The target was a bacterial DUF4268 domain-containing protein.

Target sequence: MSSKWRRFEVLLPLQFNDGRDVPAEWLAEAVLEIVDHFGAASYETQKVEGHWRYGGVLYRDDLVRAVVDVPDSANNRQWMKRFKDRWKTRLDQLELWMVSYRIEVE

Starting minibinder sequence: NNGNFHFSSEEDISEYRRLIRKGSPLVRRAFASRSPARARFFRVANAAFEALLRGGPDGFAEAERLADELERLLDAQ

The two are predicted to dock like this:
Amino acid sequence: MSSKWRRFEVLLPLQFNDGRDVPAEWLAEAVLEIVDHFGAASYETQKVEGHWRYGGVLYRDDLVRAVVDVPDSANNRQWMKRFKDRWKTRLDQLELWMVSYRIEVE
Amino acid sequence: NNGNFHFSSEEDISEYRRLIRKGSPLVRRAFASRSPARARFFRVANAAFEALLRGGPDGFAEAERLADELERLLDAQ
């Protein structure tokens, strides 16, 4: 084992709950907060769509998936949690989806 | 259309940051505008940041072109 890293994946919605579009500037700013904090870390953004059917209605979720790989530390986990909580509030979400897991860089 | 953009080079990060710092003041000027063209300013601003989120050399170039267009429109109001 040469180093210990953690991958974070956060899904940022493209619409508020009432269907209005989130300004693209806000989504770009959210990604910038991550890159400004971590600097030379690995980043990826991806626009994703989900489709599902419930009660005869087709639903489509539009999201930006942001992925960042950083050293696995308590400080980095805490910072990402605070980031998620800030943006959950700003985007008027009940929950912002974020997962993380250890990765090993060989 | 789901494109991936990866930026782990300092050059890509620096360019991303530069373009946001260029565009965000223009959005604030558009927000403060009393011009009848205000809705157009927001449409151009949003297109610029959408291009930035797509990323890559083409996305960055389009974002800068649209930011420059927005600045010209704001200066002319």
């Amino acid at each position: 084992m040469s180093s210990k890293w953690r991958r974070f994946e956060v899904l940022l919605p493209l619409q508020f709950n009432d269907g209005r579009d989130v300004p693209a500037e806000w989504l770009a700013e959210a990604v910038l907060e991550i890159v400004d904090h971590f600097g030379a870390a690995s980043y990826e953004t991806q626009k994703v769509e989900g489709h599902w059917r419930y009660g005869g209605v087709l639903y489509r979720d539009d999201l930006v998936r942001a992925v960042v790989d950083v050293p696995d530390s308590a400080n980095n986990r805490q910072w990402m949690k605070r980031f998620k909580d800030r943006w959950k509030t700003r985007l008027d979400q009940l929950e912002l989806w974020m997962v993380s897991y250890r990765i090993e860089v060989e | 259309n789901n494109g991936n953009f990866h930026f782990s080079s300092e050059e890509d990060i620096s360019e991303y940051r530069r373009l946001i710092r260029k565009g965000s003041p223009l959005v604030r000027r558009a927000f403060a505008s009393r011009s009848p063209a205000r809705a157009r300013f927001f449409r151009v601003a949003n297109a610029a940041f959408e291009a930035l989120l797509r990323g890559g050399p083409d996305g960055f170039a389009e974002a800068e072109r649209l930011a420059d267009e927005l600045e010209r429109l704001l200066d002319a109001q």

All structures and outcomes here were predicted rather than measured, and real binding may differ.

## Mutant 1: Ile20→Leu, Phe49→Tyr

Ile20→Leu with Phe49→Tyr was predicted to destabilize the complex greatly relative to the starting design, which remained the parent. In the binder's first helix, Leu20 lay against target Ala28 and Leu32, as isoleucine had. In the second helix, Tyr49 kept target Ala24 and Glu25 but lost Ala28. The added hydroxyl may have suited this alanine-lined surface poorly, though the two mutations were not separated.

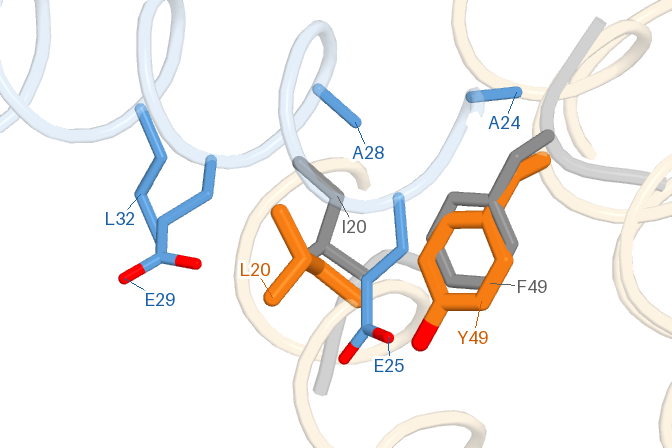
Ile20→Leu and Phe49→Tyr, with old side chains gray, new ones orange, and target Ala24, Glu25, Ala28, Glu29 and Leu32 blue. The close-ups each come from a single predicted structure, whose polar contacts are dashed; the text follows the consensus of the predictions, so the two can differ.

## Mutant 2: Asn2→Arg, Leu53→Ala

The short version for Asn2→Arg with Leu53→Ala: likely much worse binding. In the parent, loop residue Asn2 only grazed target Gln46, while Leu53 in the second helix rested against target Leu27 and Ala28. The mutant could not be placed reliably and was dropped. Alanine may have been too short to cover that nonpolar patch, although the arginine could also have contributed.

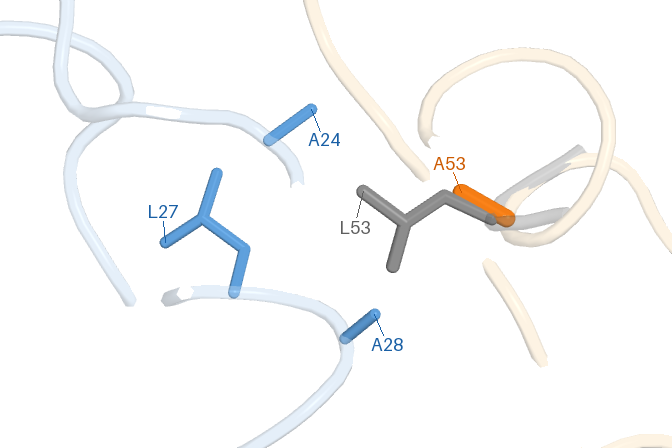
Leu53→Ala overlaid on the parent's pose, beside target Ala24, Leu27 and Ala28.

## Mutant 3: Phe7→Met

Predicted affinity following Phe7→Met turned out higher, and this mutant became the parent. Phe7, in the binder's strand, had contacted target Val31, Val35 and Tyr43 and shared a backbone hydrogen bond with that tyrosine. Met7 instead paired its backbone with target Ala41, and binder Phe5 came to lie against target Tyr43. The slimmer, more flexible side chain may have let the two strands settle into a different alignment.

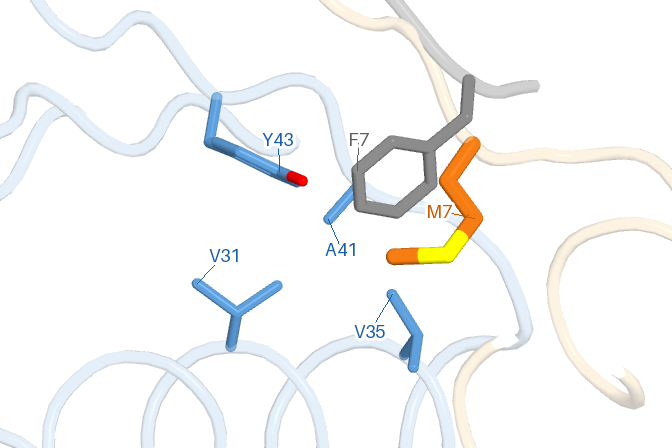
Phe7→Met with target Val31, Val35, Ala41 and Tyr43.

## Mutant 4: Asn2→Tyr, Gly3→His

Asn2→Tyr with Gly3→His left the modelled stability of the complex about unchanged. Both lay in the binder's N-terminal loop. Tyr2 kept asparagine's contact with target Gln46 and added packing and a hydrogen bond with target Glu44. His3 made a backbone hydrogen bond to target Thr45, which glycine had only brushed. These extra contacts brought no evident benefit, and the parent was kept.

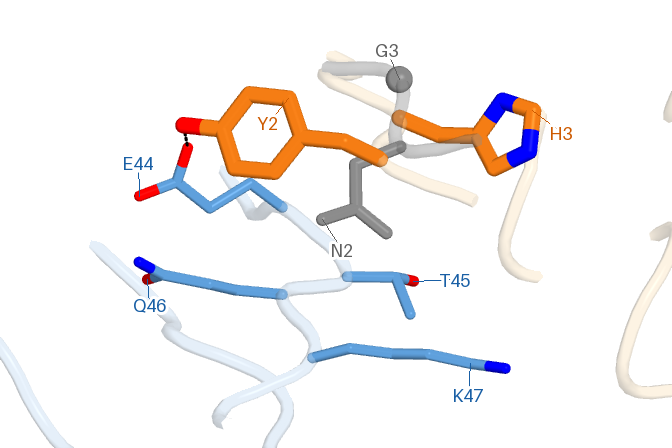
Asn2→Tyr and Gly3→His with target Glu44, Thr45, Gln46 and Lys47.

## Mutant 5: Leu53→Phe

In short, Leu53→Phe likely made binding much worse. The parent's Leu53 sat among target Ala24, Leu27, Ala28 and Tyr43, with its backbone hydrogen-bonded to the tyrosine. With phenylalanine, no dependable arrangement of the complex emerged, and the mutation was discarded. Both side chains are hydrophobic, so the likelier problem was fitting a larger, rigid ring into this space.

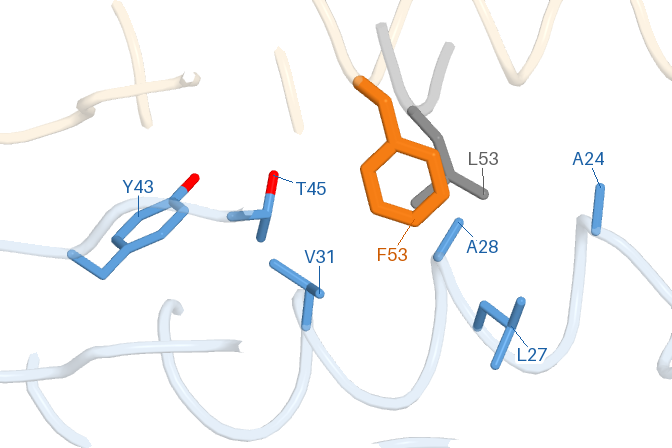
Leu53→Phe with target Ala24, Leu27, Ala28, Val31, Tyr43 and Thr45.

## Mutant 6: Met7→Asp, Phe49→Leu

Computed affinity following Met7→Asp and Phe49→Leu was far lower, so the parent stood. Met7 had paired with the backbone of target Ala41, and Phe49 had covered target Ala24, Glu25 and Ala28. The mutant's position on the target was uncertain. Aspartate is charged and a poor strand former, and leucine offers less surface than a phenyl ring, so either could have been responsible.

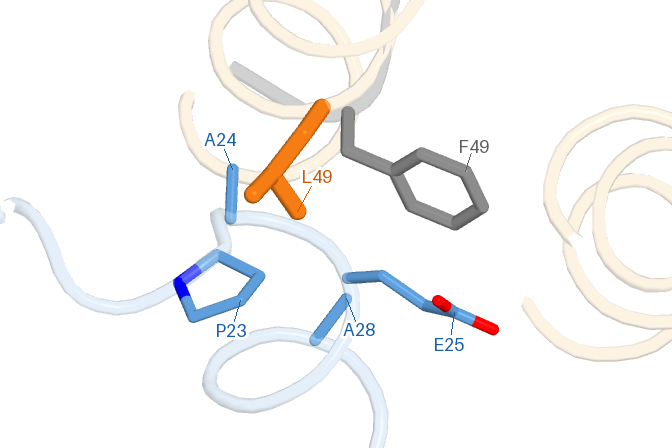
Phe49→Leu overlaid on the parent's pose, beside target Pro23, Ala24, Glu25 and Ala28.

## Mutant 7: Asn4→Asp, Asn46→Gly

Asn4→Asp with Asn46→Gly was expected to destabilize the complex severely, and neither was kept. Asn4 in the strand had leaned on target Glu44, while Asn46 in the second helix had hydrogen-bonded to the backbone of target Ala24. No trustworthy binding geometry was found. Aspartate may have been repelled by the glutamate, and glycine may have loosened the helix as well as removing a bonding side chain.

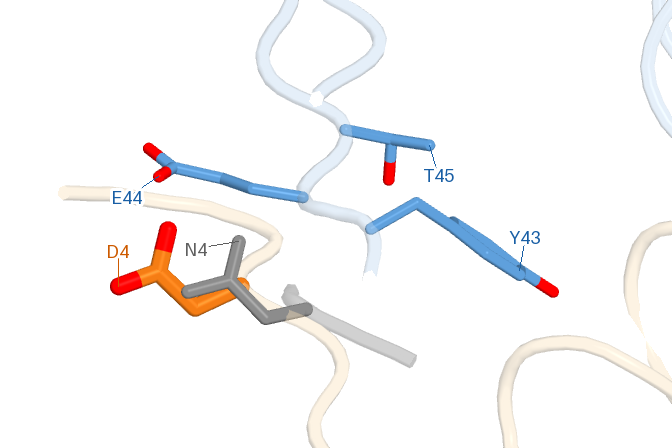
Asn4→Asp with target Tyr43, Glu44 and Thr45.

## Mutant 8: Glu50→Phe, Leu53→Met

The short version for Glu50→Phe with Leu53→Met: likely no real change in binding. In the second helix, Glu50 had scarcely reached target Ala24, whereas Phe50 lay against both it and target Leu14. Met53 kept target Leu27, Ala28 and Tyr43 and traded Ala24 for Val64, while binder Asn46 gained packing against target Ala24. Flexible, nonpolar methionine seemed an acceptable substitute for leucine in this pairing, but the parent was retained.

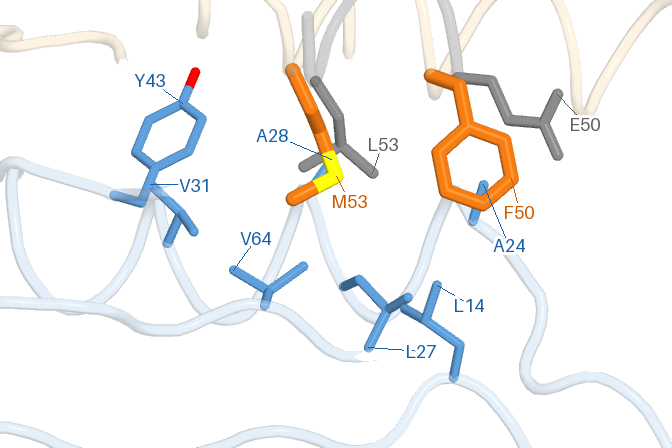
Glu50→Phe and Leu53→Met with target Leu14, Ala24, Leu27, Ala28, Tyr43 and Val64.

## Mutant 9: Asn4→Glu

Predicted affinity following Asn4→Glu turned out far lower, and the mutation was dropped. Asn4 had rested against target Glu44, and with glutamate in its place the binder had no well-defined position. Repulsion between the carboxylates was a plausible cause. It also fitted the aspartate in mutant 7, and here no second mutation clouded the comparison.

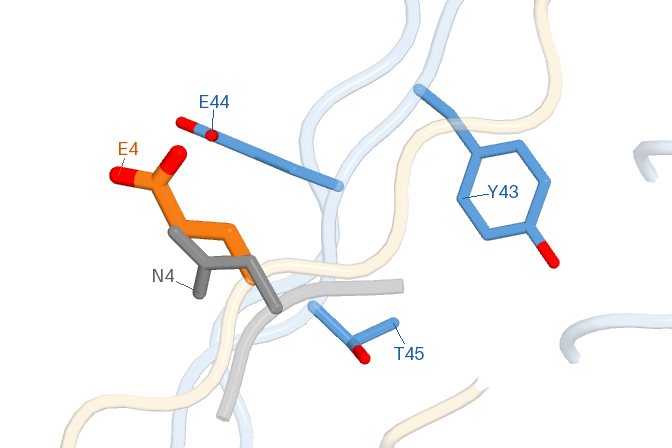
Asn4→Glu with target Tyr43, Glu44 and Thr45.

## Mutant 10: Asn4→Tyr, Glu50→Met

Asn4→Tyr with Glu50→Met was predicted to stabilize the complex, and both passed into the new parent. Tyr4 kept the contact with target Glu44 and added packing and a hydrogen bond with target Ser42. Met50 settled against target Ala24, which glutamate had only skimmed, while binder Leu53 lost its contact there. An uncharged ring beside the acidic strand and a nonpolar chain over alanine both made chemical sense, but their shares of the gain were unknown.

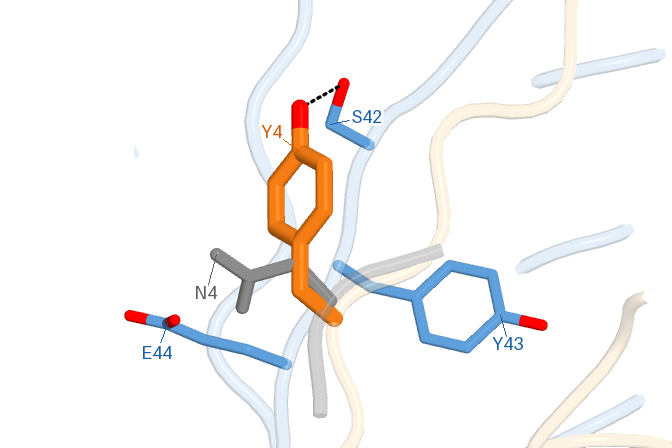
Asn4→Tyr with target Ser42, Tyr43 and Glu44.

## Mutant 11: Phe5→Asn, Leu53→Ile

In brief, Phe5→Asn with Leu53→Ile likely meant much worse binding, and the parent stayed. In the strand, Asn5 preserved the packing and backbone pairing with target Tyr43 and added a hydrogen bond to it. Ile53 retained target Leu27, Ala28 and Tyr43. Binder Asn46 gained packing against target Ala24, while binder Met7 lost a contact with target Val35 seen in the current parent. These modest shifts did not explain so large a decline.

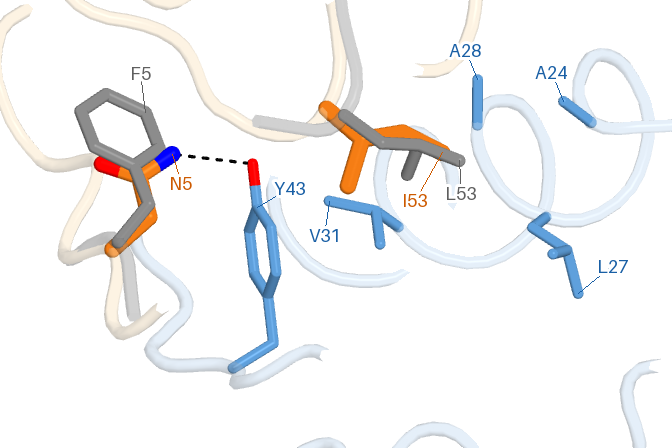
Phe5→Asn and Leu53→Ile with target Ala24, Leu27, Ala28, Val31 and Tyr43.

## Mutant 12: Ile13→Leu

Modelled affinity following Ile13→Leu came out lower, so isoleucine was kept. From the first helix, Ile13 had touched target Val35 and Gly39, but Leu13 reached only the valine. Since the side chains are isomers, the result pointed to shape: isoleucine's branching may have better matched the spot where the target helix gives way to a loop.

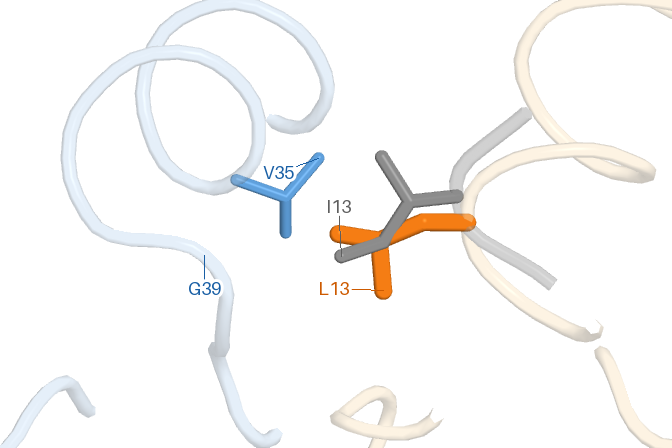
Ile13→Leu with target Val35 and Gly39.

## Mutant 13: Ile13→Tyr, Arg17→Lys

Ile13→Tyr with Arg17→Lys was computed to destabilize the complex and was not carried forward. Tyr13 kept target Val35 and gained packing and a hydrogen bond with Asp36 but, like leucine, lost Gly39. One helical turn along, Lys17 stayed against target Leu32 without arginine's salt bridge to target Asp36. The gains, including a bond from the backbone of binder Leu52 to target Tyr43, apparently did not offset the losses.

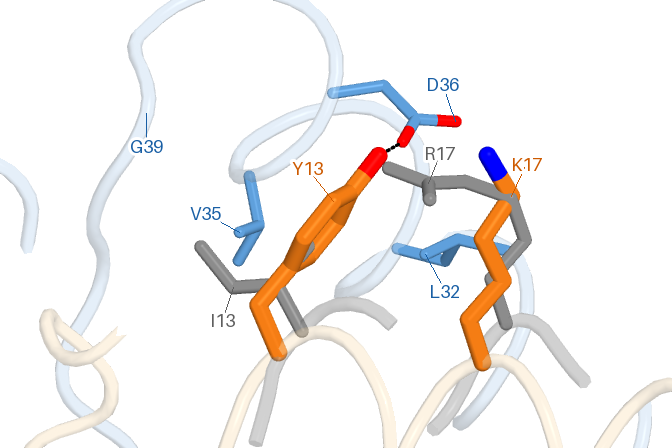
Ile13→Tyr and Arg17→Lys with target Leu32, Val35, Asp36 and Gly39.

## Mutant 14: Asn2→Thr

The short version for Asn2→Thr: binding likely stayed about the same. In this parent, Asn2 shared a backbone hydrogen bond with target Thr45, whereas Thr2 made only glancing contact with target Thr45 and Gln46. As in mutant 4, contacts at the tip of this loop seemed to matter little. The parent was unchanged.

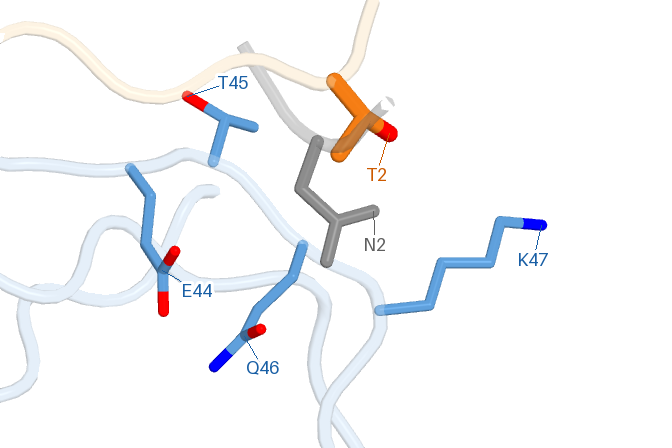
Asn2→Thr with target Glu44, Thr45, Gln46 and Lys47.

## Mutant 15: Ile20→Phe, Asn46→Arg

Predicted affinity following Ile20→Phe and Asn46→Arg turned out higher, making this the new parent. Phe20 kept target Ala28 and Leu32 and extended to Glu25 and Glu29 on the same helix. Arg46 exchanged asparagine's hydrogen bond to the backbone of target Ala24 for one to the backbone of Val22, and lay against target Asp21 in a salt bridge. Binder Leu53 lost its packing against target Tyr43. Broader coverage of the helix, the new charge pair, or both could have supplied the gain.

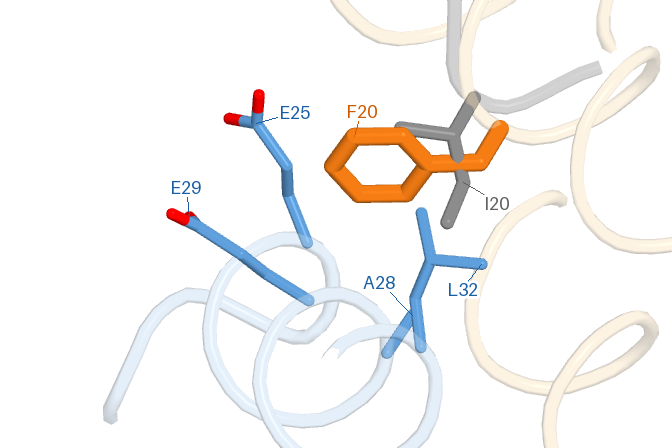
Ile20→Phe with target Glu25, Ala28, Glu29 and Leu32.

## Mutant 16: Phe49→Leu, Gly55→Asn

Phe49→Leu with Gly55→Asn sharply destabilized the modelled complex, and both were discarded. Phe49 had spanned target Ala24, Glu25 and Ala28, while loop residue Gly55 had hardly met target Tyr43. The mutant could not be positioned with any certainty. Together with mutants 1 and 6, this suggested a preference for phenylalanine at position 49, although each replacement came with a second mutation.

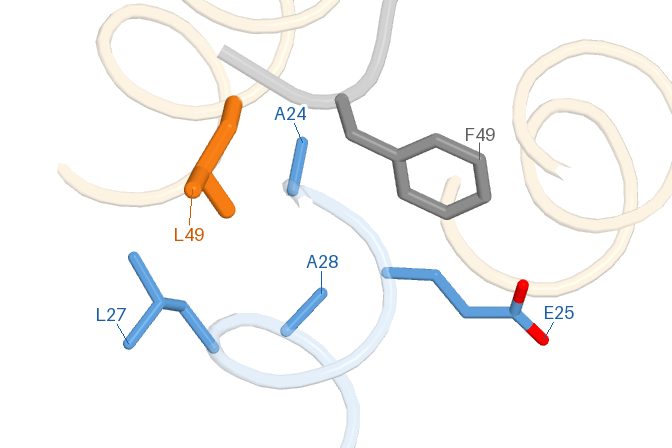
Phe49→Leu with target Ala24, Glu25, Leu27 and Ala28.

## Mutant 17: Tyr4→Ser, Phe20→Gln

Put briefly, Tyr4→Ser with Phe20→Gln likely gave much worse binding, so the parent stood. Tyr4 had engaged target Ser42 and Glu44, and Phe20 had lain across target Glu25, Ala28, Glu29 and Leu32. No reliable complex was obtained with the replacements. Swapping both rings for smaller polar groups probably removed useful packing surface, though the loss could not be assigned to either alone.

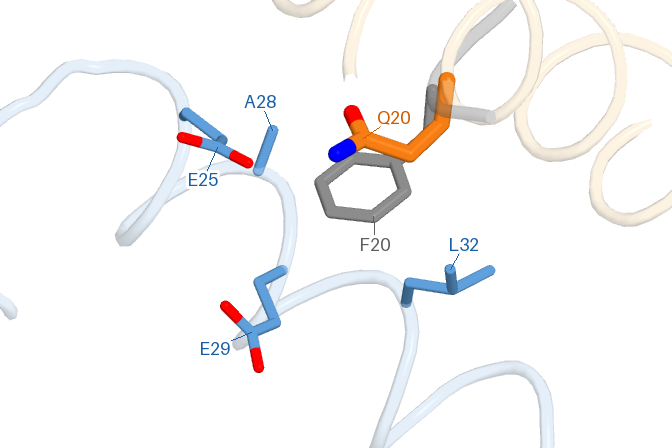
Phe20→Gln overlaid on the parent's pose, beside target Glu25, Ala28, Glu29 and Leu32.

## Mutant 18: Gly3→Asn, Ser24→Arg

Expected affinity following Gly3→Asn and Ser24→Arg was essentially unchanged, and neither was adopted. Asn3 formed a backbone hydrogen bond with target Thr45, which glycine had merely grazed. In the first helix, Arg24 replaced serine's hydrogen bond to target Glu25 with salt bridges to Glu25 and Glu29. It also came near the positive charge of target Arg90, and binder Val27 lost contact with target Glu25, so gains and costs may have cancelled.

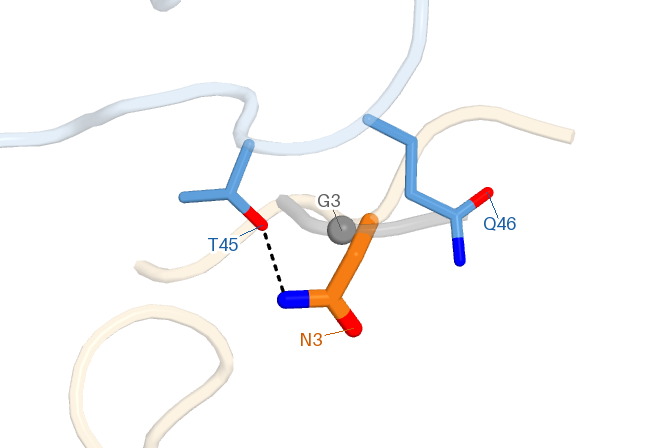
Gly3→Asn with target Thr45 and Gln46.

## Mutant 19: Arg46→Ser, Arg54→Lys

Arg46→Ser with Arg54→Lys was predicted to leave the complex about as stable as the parent, which was kept. Ser46 lost the bonds to target Asp21 and Val22 and only brushed Ala24. Further along the second helix, Arg54 had lightly touched target Tyr43, whereas Lys54 made no lasting contact. Binder Leu53 regained its packing against that tyrosine. The salt bridge therefore looked dispensable, hinting that Phe20 mattered more in mutant 15, although it was never tested alone.

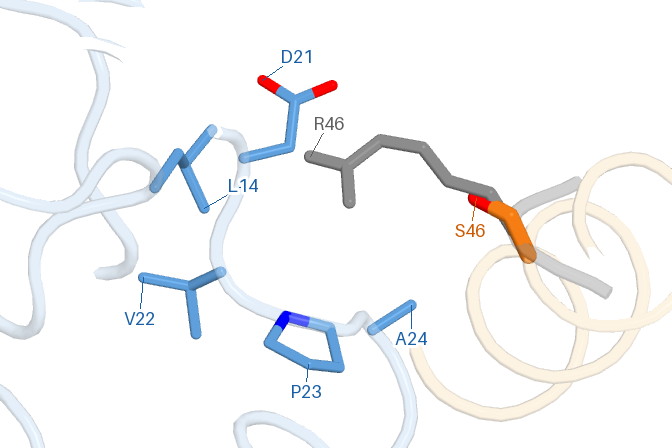
Arg46→Ser with target Leu14, Asp21, Val22, Pro23 and Ala24.

## Overall result

Mutant 15 was the best design, with far better predicted binding than the start. It carried Asn4→Tyr, Phe7→Met, Ile20→Phe, Asn46→Arg and Glu50→Met, and its interface was modelled with confidence.

Final sequence: NNGYFHMSSEEDISEYRRLFRKGSPLVRRAFASRSPARARFFRVARAAFMALLRGGPDGFAEAERLADELERLLDAQ

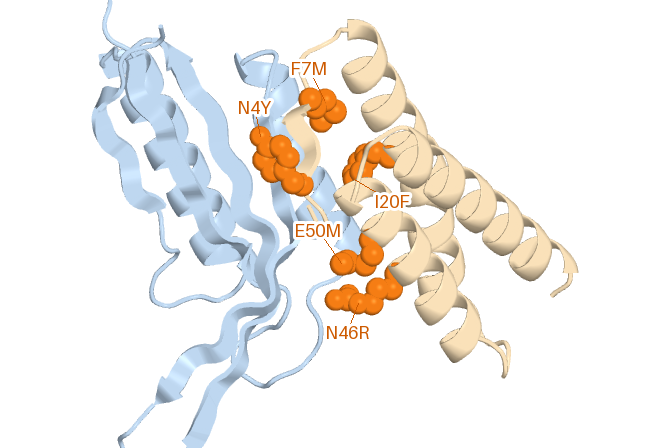
The final complex, with the target pale blue, the binder pale orange and side chains that differ from the start as orange spheres.

## What the predictions favored

Along the target strand from Ala41 to Glu44, the predictions favored a binder strand paired through the backbones of Phe5 and Met7. Methionine did better than phenylalanine at position 7, and the best design placed an uncharged, hydrogen-bonding ring, Tyr4, beside target Ser42 and Glu44.

Over the target helix from Ala24 to Asp36, they favored mostly hydrophobic side chains of matching shape: branched Ile13, aromatic Phe20 and Phe49, flexible Met50 and aliphatic Leu53. Binder Arg17 added a salt bridge to target Asp36, and binder Tyr16 touched both the target helix and strand but was never varied. Extra polar contacts from binder positions 2, 3, 24 and 46 showed no clear benefit of their own.

The clearest things to avoid in the binder were negative charge at position 4, phenylalanine at 53 and leucine at 13. Paired mutations also argued, less directly, against replacing Phe49 or Arg17, using alanine or isoleucine at 53, and putting smaller polar residues at 5, 7 or 20.